User: The target is a bacterial L,D-TPase catalytic domain-containing protein: MASANITLNARKNCPRAPHQGCWGSTAFGFLKFGSHTVPVTASGNRSYNMDVTLKASDCYLNKRSTEFNVDMPYAVGPIEWKTGVYVHQYPMMCSAGCIHLNPGDARAFHDWVKQNAPVRLIVKSTF

My starting nanobody, numbered sequentially along its chain: QVQLQESGGGLVQAGGSLRLSCAVSGSSFIILLTDWYRQAPGKQRELVASLEIYGFTNYADSVKGRFTITRDNAKNTVYLQMNSLKPEDTAVYYCHALVLILSEDPTIKDYWGQGTQVTVSS

The two are predicted to dock like this:
């Protein structure tokens, strides 16, 4: 079974003020898949501890998040069903829960999971 | 393994301009964000400007509209363009970067430059 790992081990305050536009704290980390290592961002206001098996059907060219009312290009997930957390393309900034990748990286991960499914994804934060 | 080197500081008259540079050197890294901080004598270090990996910027209120942070990805160099300088902008300016180190065991680390003095005379 192919595997991928997300490690979130740094946080930076991203103040959510009327003039700053942020969700509080940004988590920073990296995603390892195949021979690639790419940066990710996520919420710095929660911890992450997931171990999921991804199928090809968990890979979307676009997914609409009903919880956050936002489009999620190249989404892979859910990695947390009850909260609707996905790995997807988005600006590398703080999130309410989803894990963000740069556009090229998001497509690469999406396609890699689809081609190599089933894929075990482990997501952990040090906070 | 990663080094930050600031340049471009100096003495300038009030109303003048300076451009600070921060060259990031090393092997096998990705810059996640870059910041400029400053510290005046007897004061705490304060954030001046941030540039995140996707291009989002953030500025201290005291410099908004006067300072601009940019990055040249080809040169791994971050710039702080400082216009309409005031005596209260006098400080040592520090470059900071949050960096993903690409190795067999990747890690994220903070790196700081040694600082460059900016002095604005009235």
């Amino acid at each position: 079974m192919a595997s991928a790992n997300i490690t979130l081990n740094a946080r930076k305050n991203c103040p959510r003020a009327p003039h700053q536009g942020c969700w509080g704290s940004t988590a920073f980390g990296f995603l390892k898949f195949g021979s690639h290592t790419v940066p990710v961002t996520a919420s710095g206001n929660r911890s992450y501890n997931m171990d999921v098996t991804l199928k090809a059907s968990d890979c979307y060219l676009n997914k609409r998040s009903t919880e956050f009312n936002v489009d999620m290009p190249y989404a892979v997930g859910p990695i947390e069903w009850k909260t609707g957390v996905y790995v997807h393309q988005y600006p590398m900034m703080c999130s309410a829960g989803c894990i963000h990748l740069n556009p090229g990286d998001a497509r690469a991960f999406h396609d890699w999971v689809k081609q190599n499914a089933p894929v075990r994804l482990i997501v952990k934060s040090t906070f | 393994q990663v080094q930050l080197q600031e340049s471009g500081g100096g003495l300038v008259q009030a109303g003048g301009s300076l451009r600070l540079s921060c060259a990031v050197s090393g092997s096998s890294f990705i810059i996640l964000l870059t910041d400029w901080y400053r510290q005046a004598p007897g004061k705490q270090r304060e954030l001046v400007a941030s540039l995140e990996i996707y291009g989002f910027t953030n500025y201290a209120d005291s410099v908004k509209g006067r300072f601009t942070i940019t990055r040249d990805n080809a040169k791994n160099t971050v710039y702080l363009q400082m216009n309409s300088l005031k005596p209260e902008d006098t400080a040592v300016y520090y470059c900071h970067a949050l960096v993903l180190i690409l190795s067999e065991d990747p890690t994220i680390k903070d790196y700081w430059g040694q600082g460059t003095q900016v002095t604005v005379s009235s």

All structures and binding effects here are computed, not measured.

Would ordering D35L/Y54W/I108K give me a better binder than I have now?

Advisor: No, a much worse one is predicted. The binder gives up D35's salt bridge to target K12, enlarges the ring against target P91, and puts a charge where I108 meets target A10, F28 and G29. No reliable complex emerges, plausibly because both charge changes suit their surroundings poorly.

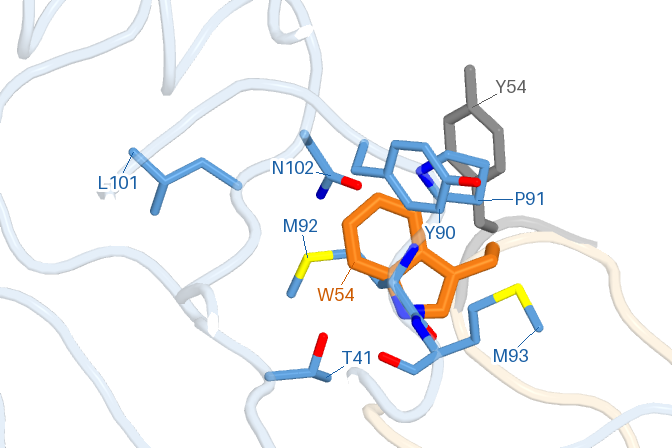
Y54W overlaid on the earlier pose near target P91 and M92, with the old side chain gray, the new one orange and target residues blue. Dashes in these pictures mark polar contacts in a single prediction; the discussion ignores those that don't recur across predictions.

User: Does L32M/L102M/I108Y strengthen or weaken the complex?

Advisor: It greatly weakens the predicted complex. In the starting design, L32 rests on target F28 and P39, and L102 on target T37. Tyrosine may be too bulky for I108's place beside target G29, but the variant's placement is too uncertain to tell.

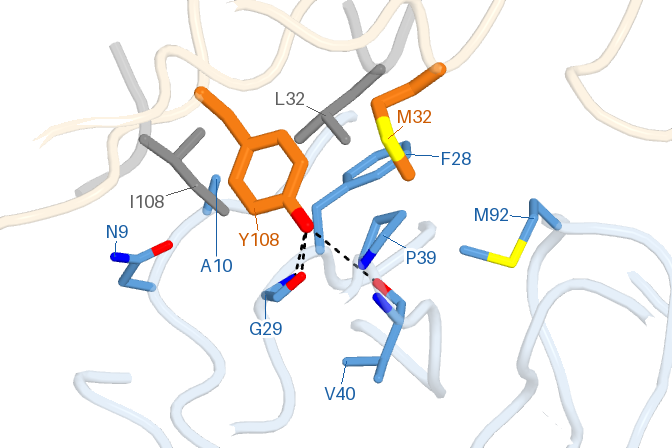
I108Y and L32M beside target A10, F28, G29 and P39.

User: Is the interaction likely to be reinforced by H96M/L98F/L100I?

Advisor: No, it is expected to be severely undermined. In CDR3, H96 has no lasting contact, while L98 meets target F28 and L100 meets target F30 and P39. The replacements are all hydrophobic, so shape may be the problem, though no dependable structure confirms it.

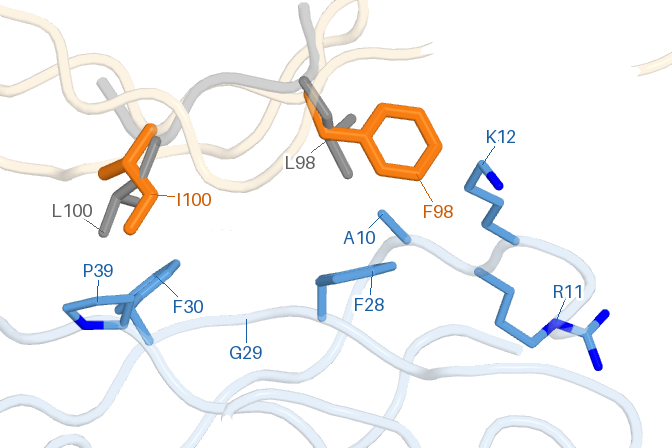
L100I and L98F with target F28, F30 and P39.

User: Does E52G/L100M improve binding?

Advisor: No, it makes predicted binding worse. M100 keeps target F30 and P39 and reaches T37 and V38, while binder I108 picks up target N9. Glycine removes E52's faint contact with target C14, M92 and M93. The contacts don't explain the decline, though glycine might loosen CDR2.

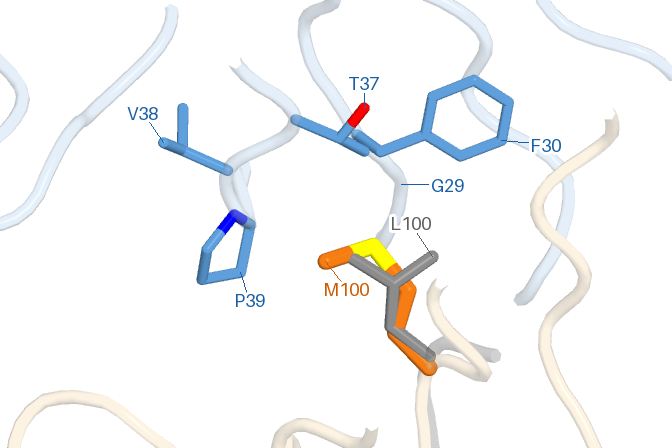
L100M among target F30, T37, V38 and P39.

User: Quick sanity check on Y54S/L102F/P106G: gain, loss, or wash?

Advisor: A large predicted loss, with no clear binding arrangement. Serine removes the ring against target P91, and phenylalanine adds bulk by target T37. Glycine replaces a proline lying on target F30, K32 and T37, which could cost CDR3 both contact and rigidity.

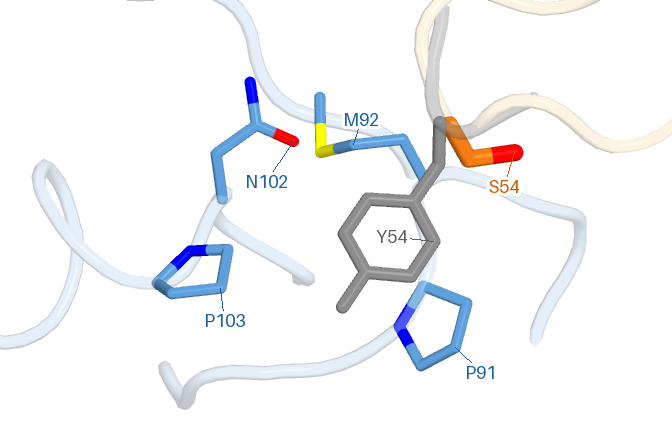
Y54S overlaid on the earlier pose near target P91, M92 and N102.

User: Can you tell me how binding shifts, if at all, with I53P/L98G?

Advisor: It shifts sharply downward in the prediction. Proline replaces the CDR2 isoleucine touching target M92, and glycine strips away a side chain covering target F28. A gap there is a plausible cause, but the new contacts are unresolved and neither change is isolated.

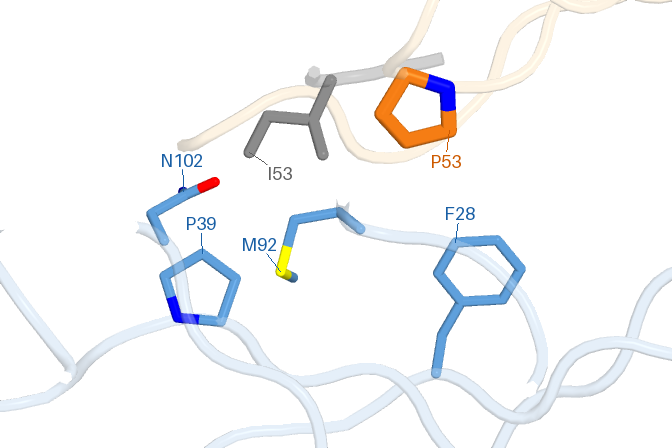
I53P near target F28, P39 and M92.

User: Would ordering I53L/Y54F get me a better binder?

Advisor: No, an equivalent one is expected. L53 leaves target M92 and only grazes P39 and N102. F54 keeps target P91 and adds N102, suggesting that the tyrosine hydroxyl is dispensable. The starting design remains the running best.

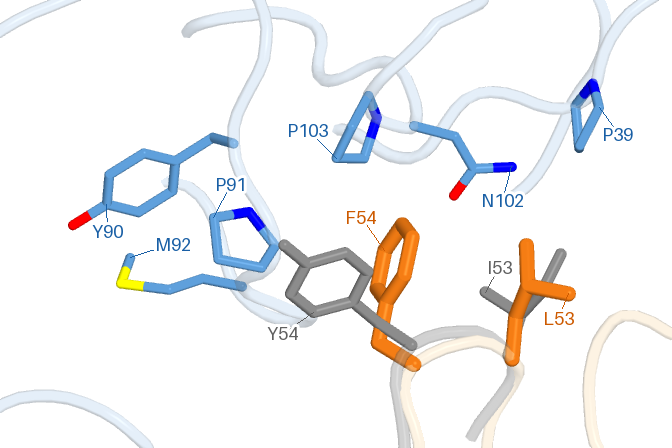
Y54F and I53L beside target P39, P91, M92 and N102.

User: Does I30L/Y54H/T107K strengthen or weaken the complex?

Advisor: It does neither, as modelled. L30 preserves CDR1's contact with target P39, and K107 merely brushes target F30. H54 trades target P91 for M92, hydrogen bonding to its backbone. Binder K64 also comes close to target R16, where repulsion might offset any benefit.

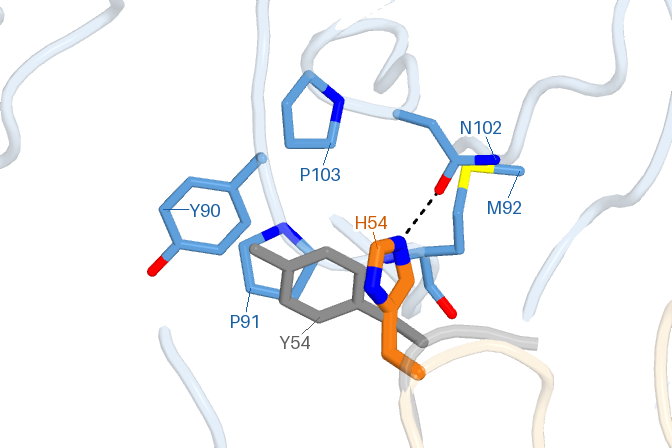
Y54H with target Y90, P91 and M92.

User: Is I53N/L100I likely to reinforce the interaction?

Advisor: No, it is predicted to undermine it badly, leaving no trustworthy docked structure. Asparagine brings a polar group to a hydrophobic contact with target M92. Isoleucine branches closer to the backbone than leucine and may fit target F30 and P39 less well.

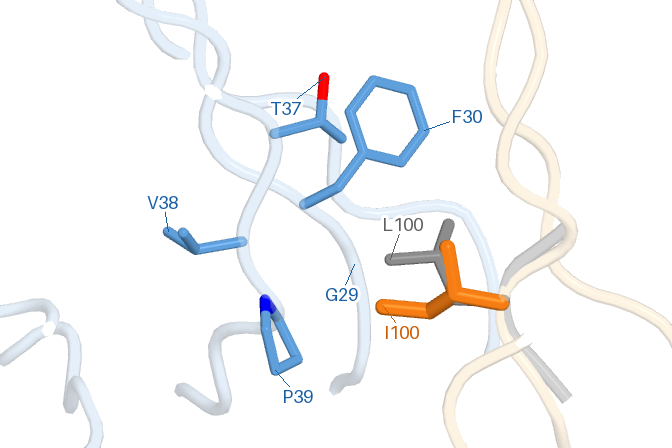
L100I next to target G29, F30 and P39.

User: Does L98I/L102F improve binding to the target?

Advisor: No, computed binding is far worse. These CDR3 leucines sit against target F28 and T37 respectively, and where their replacements settle is unclear. Hydrophobic character alone appears insufficient on these target strands.

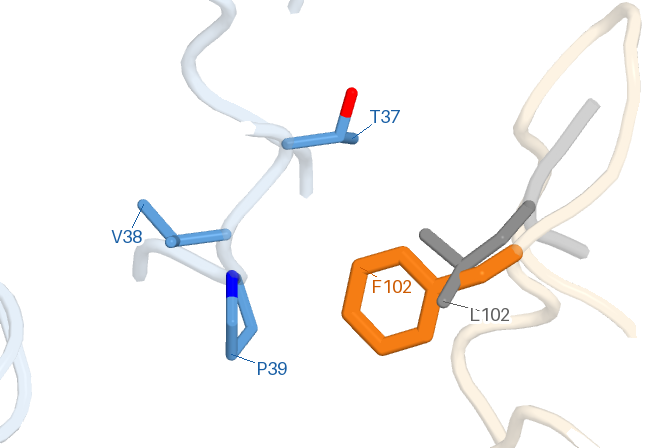
L102F beside target T37, V38 and P39.

User: Quick check on L33E/F56I/L100V: gain, loss, or wash?

Advisor: A heavy predicted loss. Glutamate could pair with L33's target neighbor K12, but it also brings charge beside target F28. The other changes shrink the side chains meeting target M93, F30 and P39. Without a credible pose, these remain possible explanations.

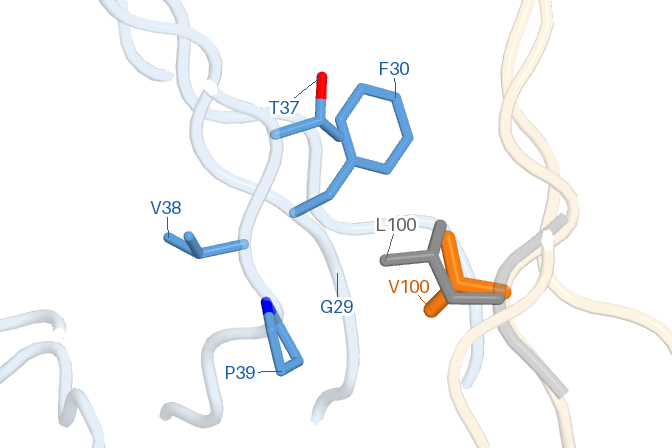
L100V overlaid on the earlier pose near target F30 and P39.

User: How does binding shift, if at all, with L32W/E52W/F56W?

Advisor: It shifts far downward, as computed. Tryptophans replace L32 against target F28 and P39, E52 at the interface's edge, and F56 against target M93. So much bulk may crowd CDR1 and CDR2, although no well-defined complex shows this.

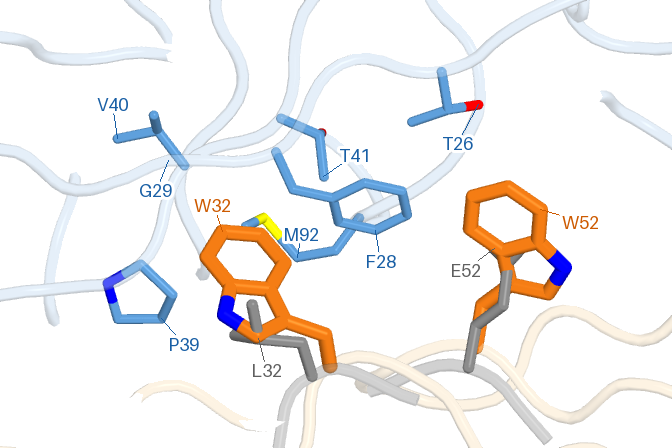
E52W and L32W with target F28, P39 and M92.

User: Would I get a better binder by ordering Y54F/P106A?

Advisor: No, a comparable one is predicted. F54 retains target P91 and adds M92 and N102, while A106 holds target F30 but releases K32 and T37. The effects may cancel, or both may be small.

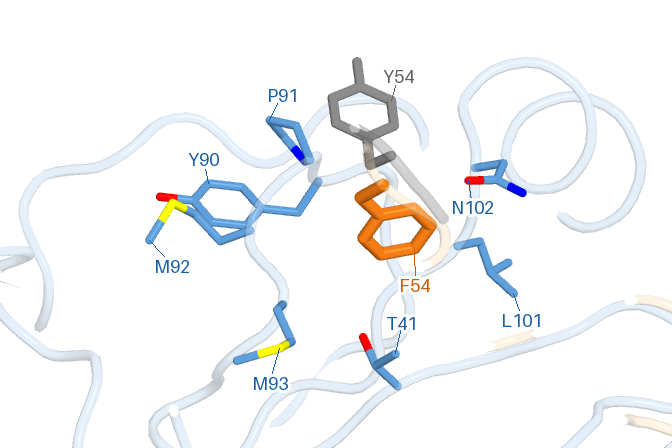
Y54F near target P91, M92 and N102.

User: Is the complex strengthened or weakened by F56I/P106F/I108A?

Advisor: Greatly weakened, by prediction, with no convincing fit. The binder loses its ring against target M93, gains bulk near target F30 and K32, and loses most of the side chain covering target A10, F28 and G29. Any of these could contribute. The running best is still the starting design.

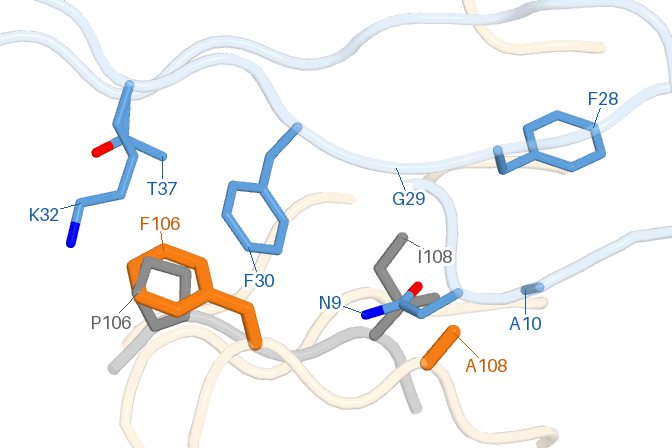
P106F and I108A among target A10, F28, F30 and K32.

User: Is the interaction likely to be reinforced by I53P/Y54W/Y59R?

Advisor: Yes, reinforcement is predicted, and this becomes the running best. P53 keeps target M92 and adds F28. W54 extends beyond target P91 to R16, M92 and M93. Binder position 59 makes no stable contact before or after.

Broader CDR2 contact is a plausible reason, though no change is isolated. I53P and Y54W each appear in an earlier losing variant, which suggests that the accompanying changes matter.

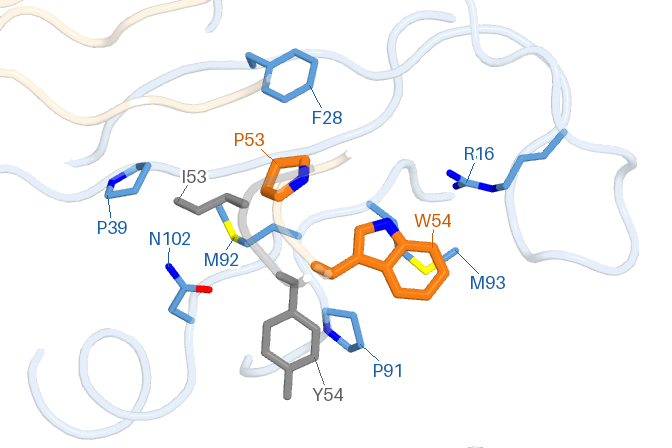
Y54W and I53P with target R16, F28, P91, M92 and M93.

User: Does adding W54D/L102M improve binding?

Advisor: Yes, predicted binding improves, and both changes carry forward. D54 gives up target M93 but keeps P91 and M92, and turns the contact with target R16 into a salt bridge. M102 rests on target T37 as leucine does.

Elsewhere, binder E52 meets target P15, binder T107 hydrogen bonds to target N9, and binder L98 swaps target A10 for K12. Pairing an acid with the arginine may drive the gain, but the methionine and these adjustments could share in it.

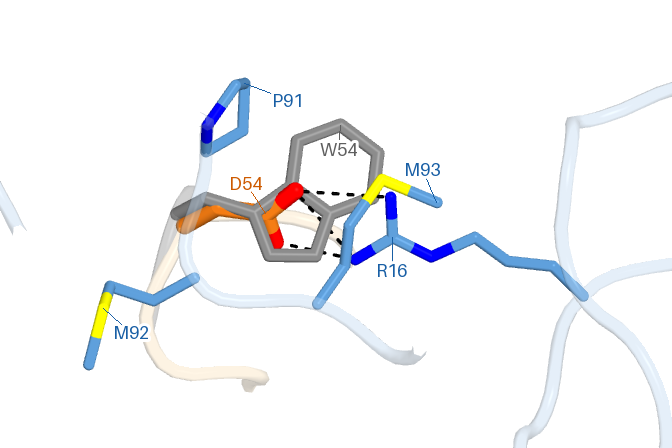
W54D beside target R16, P91, M92 and M93.

User: Sanity check on L33Y/P53I/F56Y: gain, loss, or wash?

Advisor: A predicted loss, so the running best stands. Y33 engages target K12 and F28, where L33 only skims K12. However, I53 loses target F28, and Y56 keeps target P15 and R16 but loses Q20.

Target K12 also exchanges binder D110 and L98 for a salt bridge with binder D35 and a hydrogen bond with binder Y37. Binder L98 returns to target A10, and T107's bond to target N9 disappears. The new contacts apparently don't repay those lost.

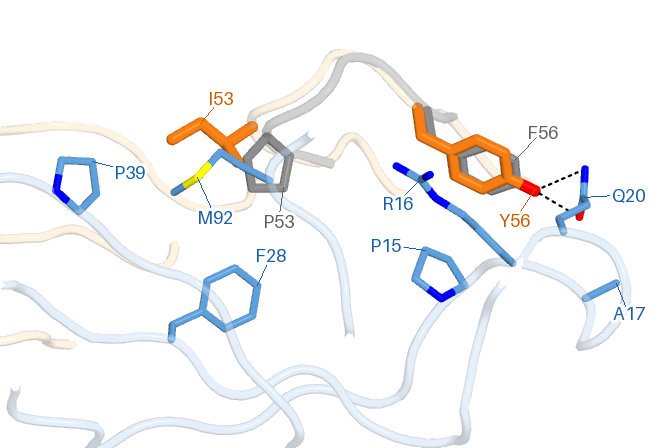
F56Y and P53I near target P15, R16, Q20, F28 and M92.

User: Which design is best overall, and what does this target want?

Advisor: The best carries I53P/Y54D/Y59R/L102M. It is predicted to bind far better than the start, with moderate confidence in its interface.

Its sequence: QVQLQESGGGLVQAGGSLRLSCAVSGSSFIILLTDWYRQAPGKQRELVASLEPDGFTNRADSVKGRFTITRDNAKNTVYLQMNSLKPEDTAVYYCHALVLIMSEDPTIKDYWGQGTQVTVSS

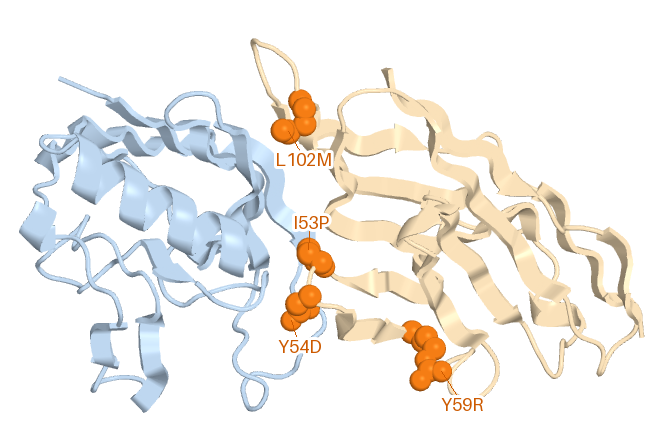
The whole final complex, with the target pale blue, the binder pale orange and side chains that differ from the start as orange spheres.

The predictions favor hydrophobic cover over the target's strands. Binder I30, L32, L98 and L100 lie across target F28, F30 and P39, binder I108 sits by target A10 and G29, and binder M102 and P106 meet target T37. Polar links complete this surface: binder D110 pairs with target K12, while T107 hydrogen bonds to target N9 and E104 makes a backbone hydrogen bond with target K32.

Toward the target's loops, they favor a CDR2 with proline at 53 against target M92 and nearby F28, aspartate at 54 facing target R16, and phenylalanine at 56 against target P15, R16 and Q20.

They argue against reshaping binder L32, F56, L98, L100 or I108, even with other hydrophobic residues. Every variant altering one of these is predicted to bind worse, though always alongside other changes, so none is shown to be essential on its own.